The target is a NusG family transcription termination/antitermination protein from Bacteroidales.

Target sequence: MSDNHIHPSTRPATKNVDRAGGVPTPRWHVAIVNHNAEHTIARTIAAQGIPTYVASQPQLRIWRDGRRRHIDHVVIPSTIFIHCTEPQRRTLLQTTPGLHRFLIDRATATPPRPATIPGQQIQRLRFML

Starting binder: MSEKERERKKFMELAYLIISLMKFIFRGLSSKERKRLKKKYFKSFKKLSGGDEEIAELFKKFV

Folding the sequences together gives this model.
């Protein structure tokens, strides 16, 4: 279940300060993680005070044997979104079991940079899912 | 517009949002990741649509 009540951002009140001021700004990064471990890994990171989001939708699933279960269907497999600064991103990559890598945006930057999602799009996902 | 048409319009908006994100992410995947995840993406999108074949075919057009 995606939950927008997970840890609010701890960024300073001066959100207009870019990197030119020396304070890193958190961005929504895209992490590739172990399949079926999306919620577990997201919760582990959120417990560190770093907001996360898993695009998921509640569904009723019926197994072949007739068993019924309510599941939280992860819509984009092996993918979680992490609201972190660049130093946090690098640390998470080295310290989080099951986090394979962060997606890289090669299309819009030279040199390539970690891919990010506008926060407004994360909010759209929460609303629509 | 009927209630059914409004519900379909809202679902189509969700479907296009998810397809757009899947394409963005898929483009950033390695060749090995794409091979492993392509079928999972399709199955996931189909489950999102409740098994609606018209919606599943929409995904195939964007792959």
């Amino acid at each position: 279940m995606s939950d927008n009540h997970i840890h609010p951002s701890t960024r300073p009140a001066t959100k207009n300060v870019d990197r030119a001021g020396g304070v890193p700004t958190p961005r929504w990064h895209v992490a590739i993680v172990n399949h079926n471990a999306e919620h577990t890994i997201a919760r582990t990171i959120a417990a560190q005070g770093i907001p996360t989001y898993v695009a998921s939708q509640p569904q009723l699933r019926i197994w072949r044997d007739g068993r019924r279960r309510h599941i939280d269907h992860v819509v984009i497999p092996s993918t979680i979104f992490i609201h972190c600064t660049e130093p946090q991103r690098r640390t998470l990559l080295q310290t989080t079991p099951g986090l394979h890598r962060f997606l890289i945006d090669r299309a819009t930057a030279t040199p390539p940079r970690p891919a990010t999602i506008p926060g407004q799009q994360i909010q759209r996902l929460r609303f629509m899912l | 517009m009927s209630e059914k048409e409004r519900e379909r319009k809202k679902f189509m908006e969700l479907a296009y949002l998810i397809i757009s994100l899947m394409k963005f992410i898929f483009r950033g995947l390695s060749s090995k990741e794409r091979k492993r995840l392509k079928k999972k993406y399709f199955k996931s999108f189909k489950k999102l649509s409740g098994g609606d074949e018209e919606i599943a075919e929409l995904f195939k057009k964007f792959v």

All structures and effects on binding described here are computer predictions, with no laboratory measurement behind them.

## Variant 1: E13V and L14Q

In the binder's first helix, E13 grazes target M128, while L14 rests against M128 and L129. The swaps are predicted to weaken binding, so the starting design remains the running best. V13 has no lasting contact, and Q14 keeps only M128. A polar amide may cover this hydrophobic patch poorly, though either swap could be responsible.

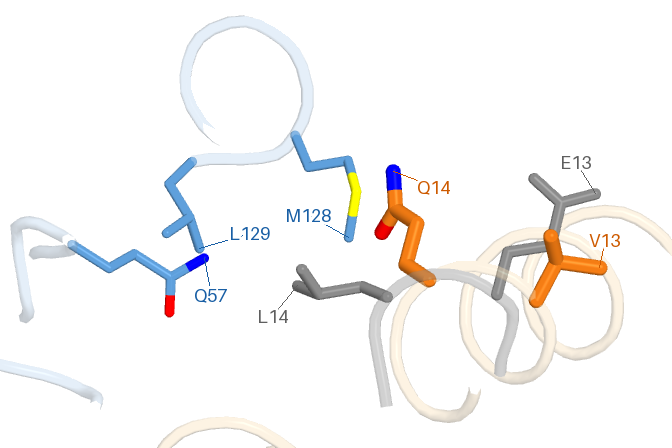
L14Q and E13V near target Q57, M128 and L129, with old side chains gray, new ones orange and target residues blue. Each close-up shows one of several predicted models, with close polar atoms joined by dashes; the description keeps to bonds found in a majority of the models.

## Variant 2: L17P and L21I

Further along that helix, L17 lies against target Q121, R124 and L125, and L21 against I76 and L125. Predicted binding weakens, and both swaps are dropped. P17 meets R124 and M128, I21 trades I76 for F81, and binder L14 loses its contacts. Proline lacks the backbone NH a helix needs, making it the likelier cause.

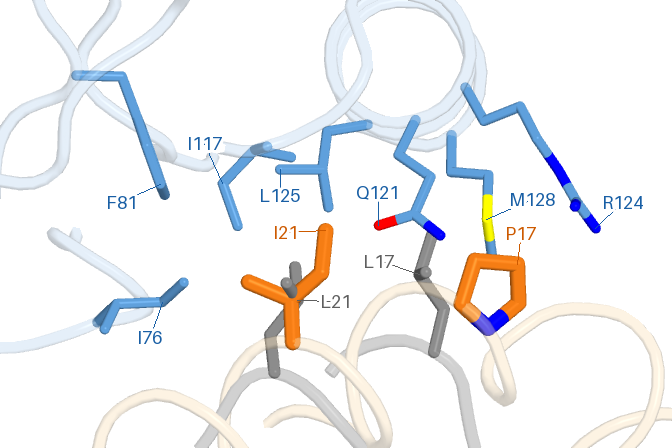
L21I and L17P with target I76, F81, I117, Q121, R124, L125 and M128.

## Variant 3: L14K and L48I

Binder L14 covers target M128 and L129, and L48, in the loop after the second helix, touches V75. Binding is predicted to stay about level, so the running best stands. Both new residues keep those partners. Lysine's long carbon chain can probably stand in for leucine, and isoleucine preserves the hydrophobic bulk.

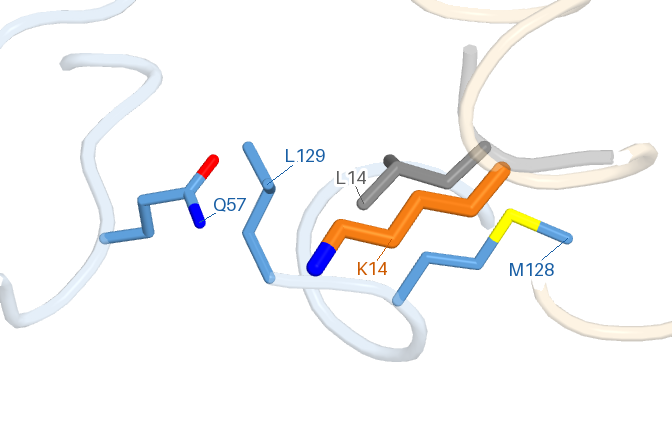
L14K beside target Q57, M128 and L129.

## Variant 4: E13N and M22E

Both sites are in the first helix, where E13 brushes target M128 and M22 sits against I76. The pair is predicted to weaken binding sharply and is discarded. The binder cannot be placed reliably, so its new contacts are unknown. A charge beside hydrophobic I76 is a plausible cause, although asparagine is also a poor helix former.

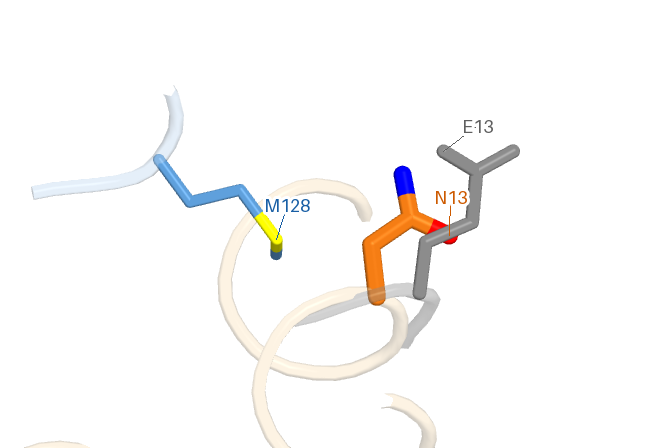
E13N with target M128.

## Variant 5: L17Y and M22W

Binder L17 contacts target Q121, R124 and L125, and M22 contacts I76. Together these swaps are predicted to weaken binding, and neither is kept. Y17 hydrogen bonds to the Q121 backbone and reaches M128, W22 stays on I76, and binder I25 loses target V30. The large rings may prevent the helix from seating as before.

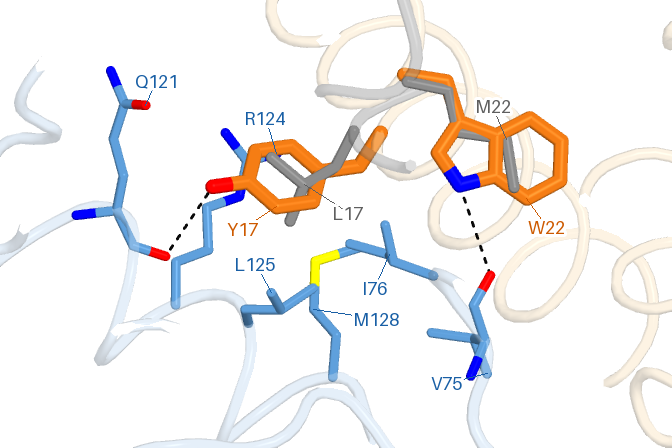
L17Y and M22W with target V75, I76, Q121, R124, L125 and M128.

## Variant 6: F11M and F26L

Neither of these first-helix phenylalanines makes lasting contact with the target. The variant is predicted to strengthen binding and becomes the running best, carrying both swaps forward. M11 and L26 also stay clear of the target. Elsewhere, binder F24 and L29 gain target L103 and Y41 hydrogen bonds to T79, while some other contacts disappear. The effect seems indirect, perhaps a shift in how the helices settle.

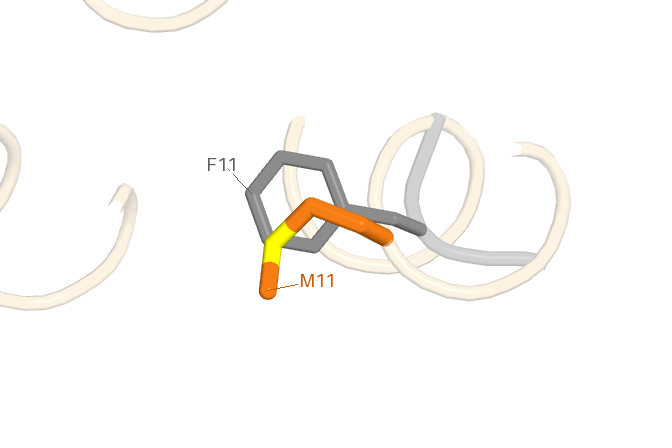
F11M, with no target residue close enough to draw.

## Variant 7: L29A and E33I

L29, in the loop between the binder's helices, touches target I32 and L103. E33, in the second helix, forms a salt bridge with R101. Predicted binding hardly moves, and the swaps are not adopted. A29 only grazes L103, and I33 leans on R101 without pairing charges. Neither the leucine's bulk nor the salt bridge appears essential.

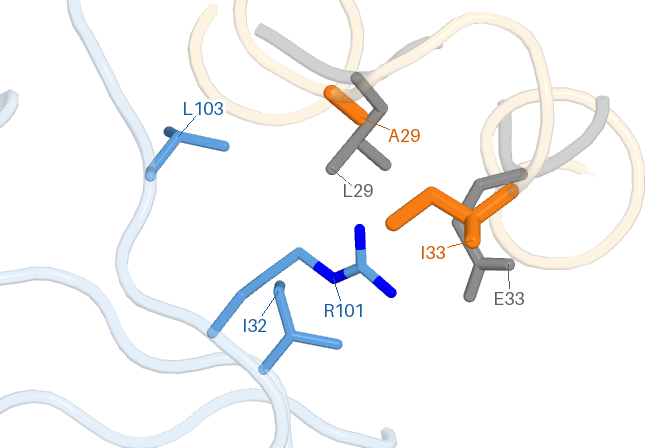
E33I and L29A near target I32, R101 and L103.

## Variant 8: M22L and L37I

Binder M22 rests on target I76, while L37 in the second helix skims P77 and S78. These swaps are predicted to weaken binding and are set aside. L22 keeps I76, but I37 loses contact, and binder Y41 gives up its hydrogen bond to T79. Altered branching may disturb the fit, though the contacts do not show which swap matters.

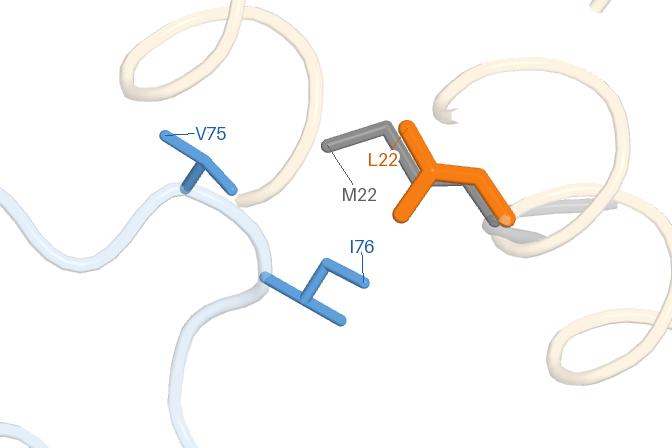
M22L beside target V75 and I76.

## Variant 9: L14W and K40V

Binder L14 lies on target M128 and L129, and K40 in the second helix lies on H35. A large loss of binding is predicted, leaving the running best in place. W14 hydrogen bonds to the M128 backbone but loses L129, V40 adds P77, and binder M22 leaves I76. Tryptophan may be too bulky here, or valine may destabilize its helix.

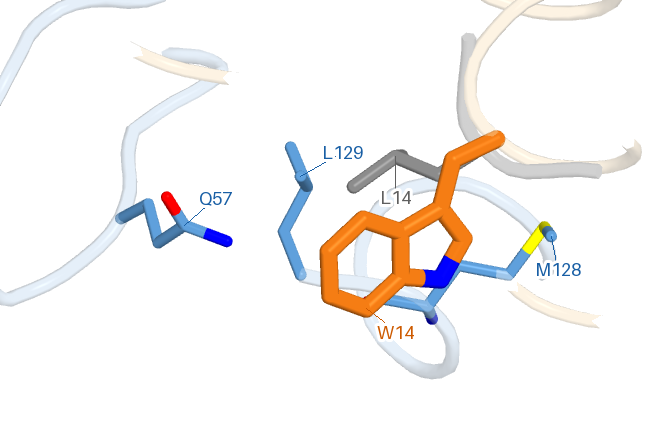
L14W with target Q57, M128 and L129.

## Variant 10: L37H and K40Y

On the second helix, L37 lightly contacts target P77 and S78, and K40 meets H35. The prediction is for essentially unchanged binding, so neither swap carries forward. H37 remains a glancing contact, and Y40 touches H35 and P77. This part of the interface seems to have room for rings and little need for lysine's charge.

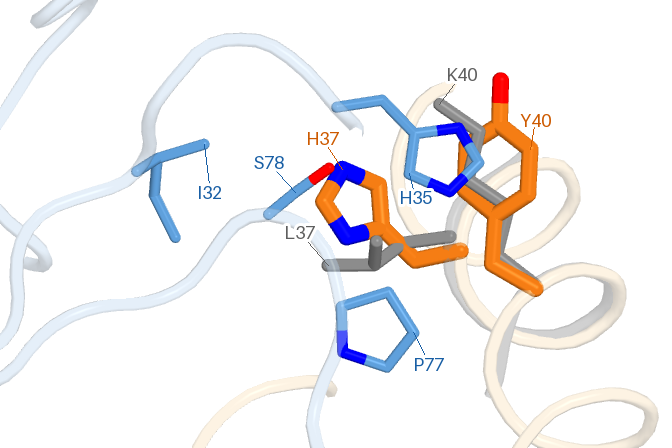
K40Y and L37H with target I32, H35, P77 and S78.

## Variant 11: L17M and E33D

In the running best, L17 touches target R124 and L125, and E33 pairs with R101. The swaps are predicted to leave binding much as it is and are not kept. M17 holds both partners and adds M128, while D33 retains the salt bridge. Flexible methionine probably adapts to the space leucine fills.

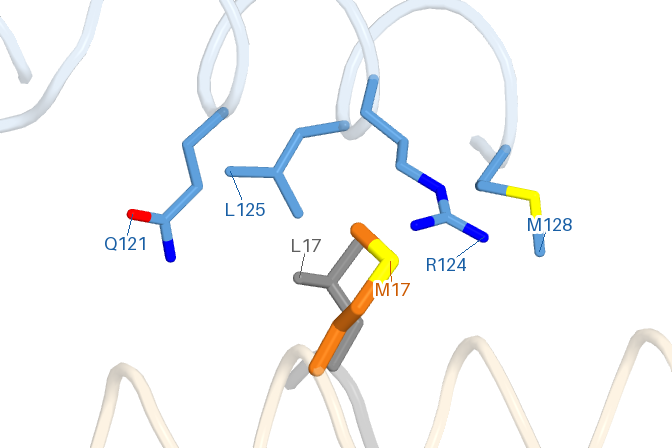
L17M among target Q121, R124, L125 and M128.

## Variant 12: E33Q and Y41T

Binder E33 pairs with target R101. Y41, also in the second helix, lies against I76 and P77 and hydrogen bonds to T79. This variant is predicted to weaken binding greatly and is dropped. Q33 just brushes R101, and T41 makes only faint contact with V75, I76 and P77. Since variant 7 tolerates losing the salt bridge, the missing ring is the likelier cause.

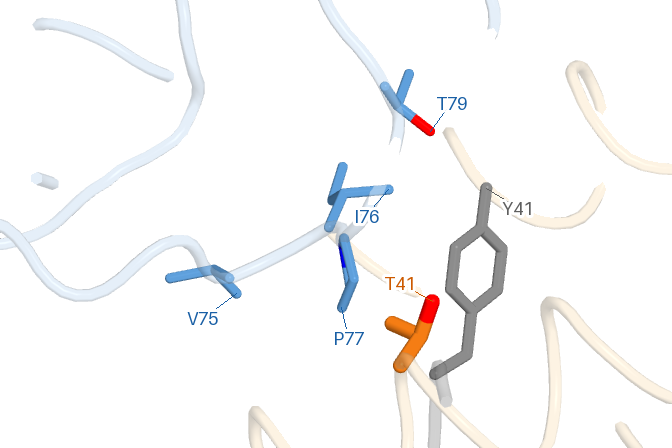
Y41T with target V75, I76, P77 and T79.

## Variant 13: L17F and L48P

Binder L17 sits against target R124 and L125, and L48 against V75. Weaker binding is predicted, so the running best holds. F17 adds Q121 and M128, but P48 makes no lasting contact, and binder I18 also loses V75. Uncovering V75 may be costly, and as in variant 5, a ring at 17 may fit poorly despite reaching further.

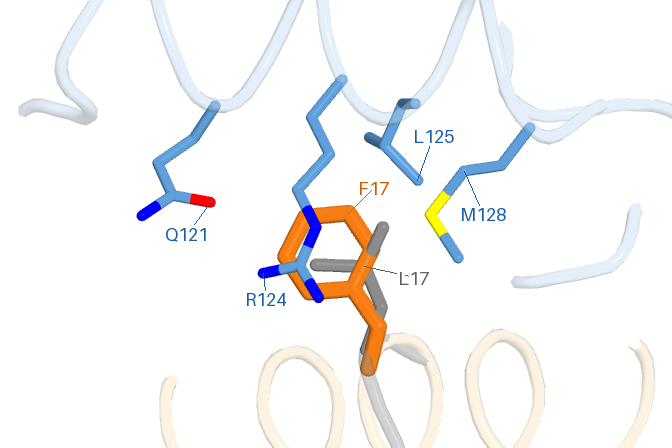
L17F among target Q121, R124, L125 and M128.

## Variant 14: G28N and Y41T

G28, at the end of the first helix, grazes target L103 and I104, while Y41 engages I76, P77 and T79. Predicted binding falls steeply, and both swaps are discarded. N28 makes light contacts from R101 to R106, and T41 holds only P77. With Y41T common to this variant and variant 12, position 41 probably needs a large side chain.

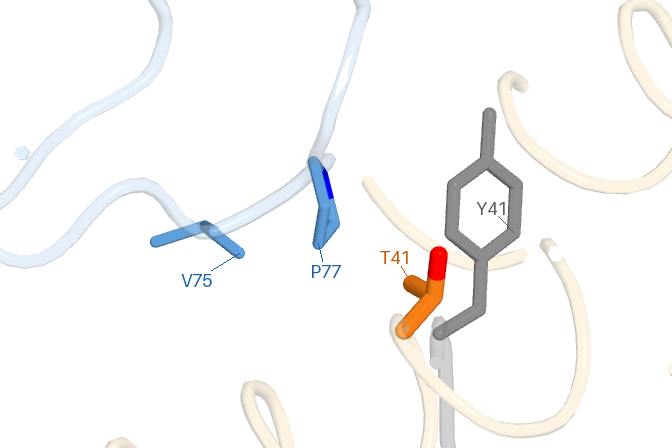
Y41T near target V75 and P77, with the old binder laid onto the new pose.

## Variant 15: L21I and Y41F

Binder L21 contacts target I76, Q121 and L125, and Y41 covers I76 and P77 while hydrogen bonding to T79. The pair is predicted to strengthen binding, and both swaps enter the running best. I21 exchanges Q121 for F81, and F41 keeps I76 and P77 without the hydrogen bond. The ring thus seems to matter more than the hydroxyl, and isoleucine may suit its hydrophobic neighbors, though neither swap is tested alone. The result also supports proline as the problem in variant 2.

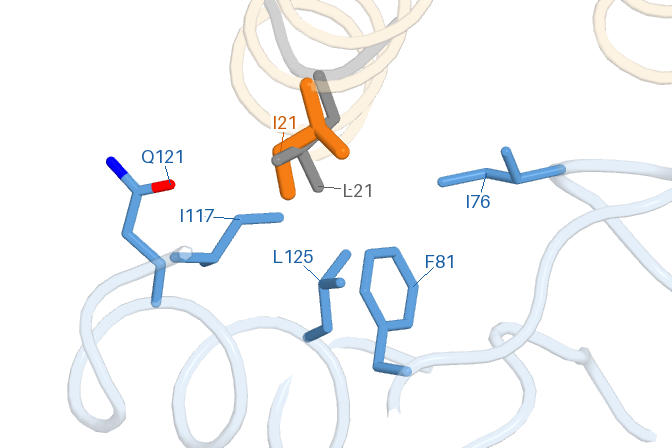
L21I with target I76, F81, I117, Q121 and L125.

## Variant 16: M22V and L29I

Binder M22 touches target I76, and L29 touches L103. No clear change in binding is predicted, and the swaps are left out. V22 keeps I76, while I29 contacts both I32 and L103. A smaller hydrophobic residue appears sufficient at 22, although this leaves the result with leucine in variant 8 unexplained.

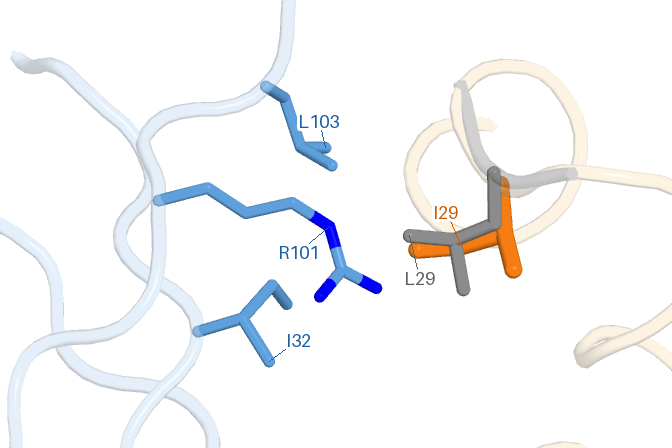
L29I near target I32, R101 and L103.

## Variant 17: S44T and L48A

S44, in the second helix, hydrogen bonds through its backbone to target H73, bonds to the V74 backbone, and touches V75 and P77. L48 covers V75. The swaps are predicted to weaken binding and are not adopted. T44 stays in contact but loses those hydrogen bonds, A48 only skims the target, and binder K47 and S49 lose their backbone bonds to Q59 and Q57. Threonine's extra methyl may crowd the site, or alanine may be too small to anchor the loop.

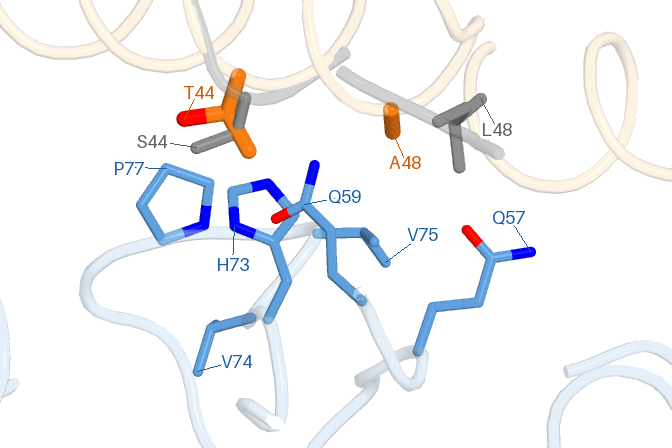
S44T and L48A with target Q57, Q59, H73, V74, V75 and P77.

## What the predictions favor

The best design overall is variant 15, which carries F11M, L21I, F26L and Y41F. It is predicted to bind more strongly than the starting design, with a confidently modelled interface.

Final binder: MSEKERERKKMMELAYLIISIMKFILRGLSSKERKRLKKKFFKSFKKLSGGDEEIAELFKKFV

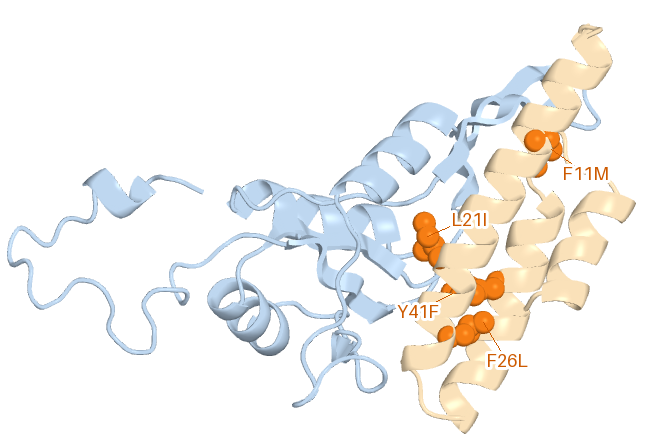
The final complex, with the target pale blue, the binder pale orange and side chains that differ from the start as orange spheres.

The predictions favor a mostly hydrophobic face on the binder's first helix. L14 and L17 cover target R124, L125, M128 and L129, I18 and M22 meet V75 and I76, and I21 sits among I76, F81 and L125. F24 and I25, never swapped, extend this face to V30, L103, A115 and I117. Leucine or a flexible chain suits 14 and 17, such as lysine at 14 or methionine at 17, and methionine or valine suits 22.

Along the second helix and the following loop, the target appears to want an aromatic ring at 41 against I76 and P77, a small hydrogen-bonding serine at 44 beside H73 and V74, and leucine or isoleucine at 48 over V75. Binder positions 29, 33, 37 and 40 tolerate some variety, and the salt bridge to R101 looks optional. Positions away from the interface, such as 11 and 26, can matter too.

Because the swaps come in pairs, the cautions are inferences. The predictions disfavor threonine at 41 most consistently, and also argue against proline at 17, large rings at 14, 17 or 22, a charge at 22, and proline or alanine at 48.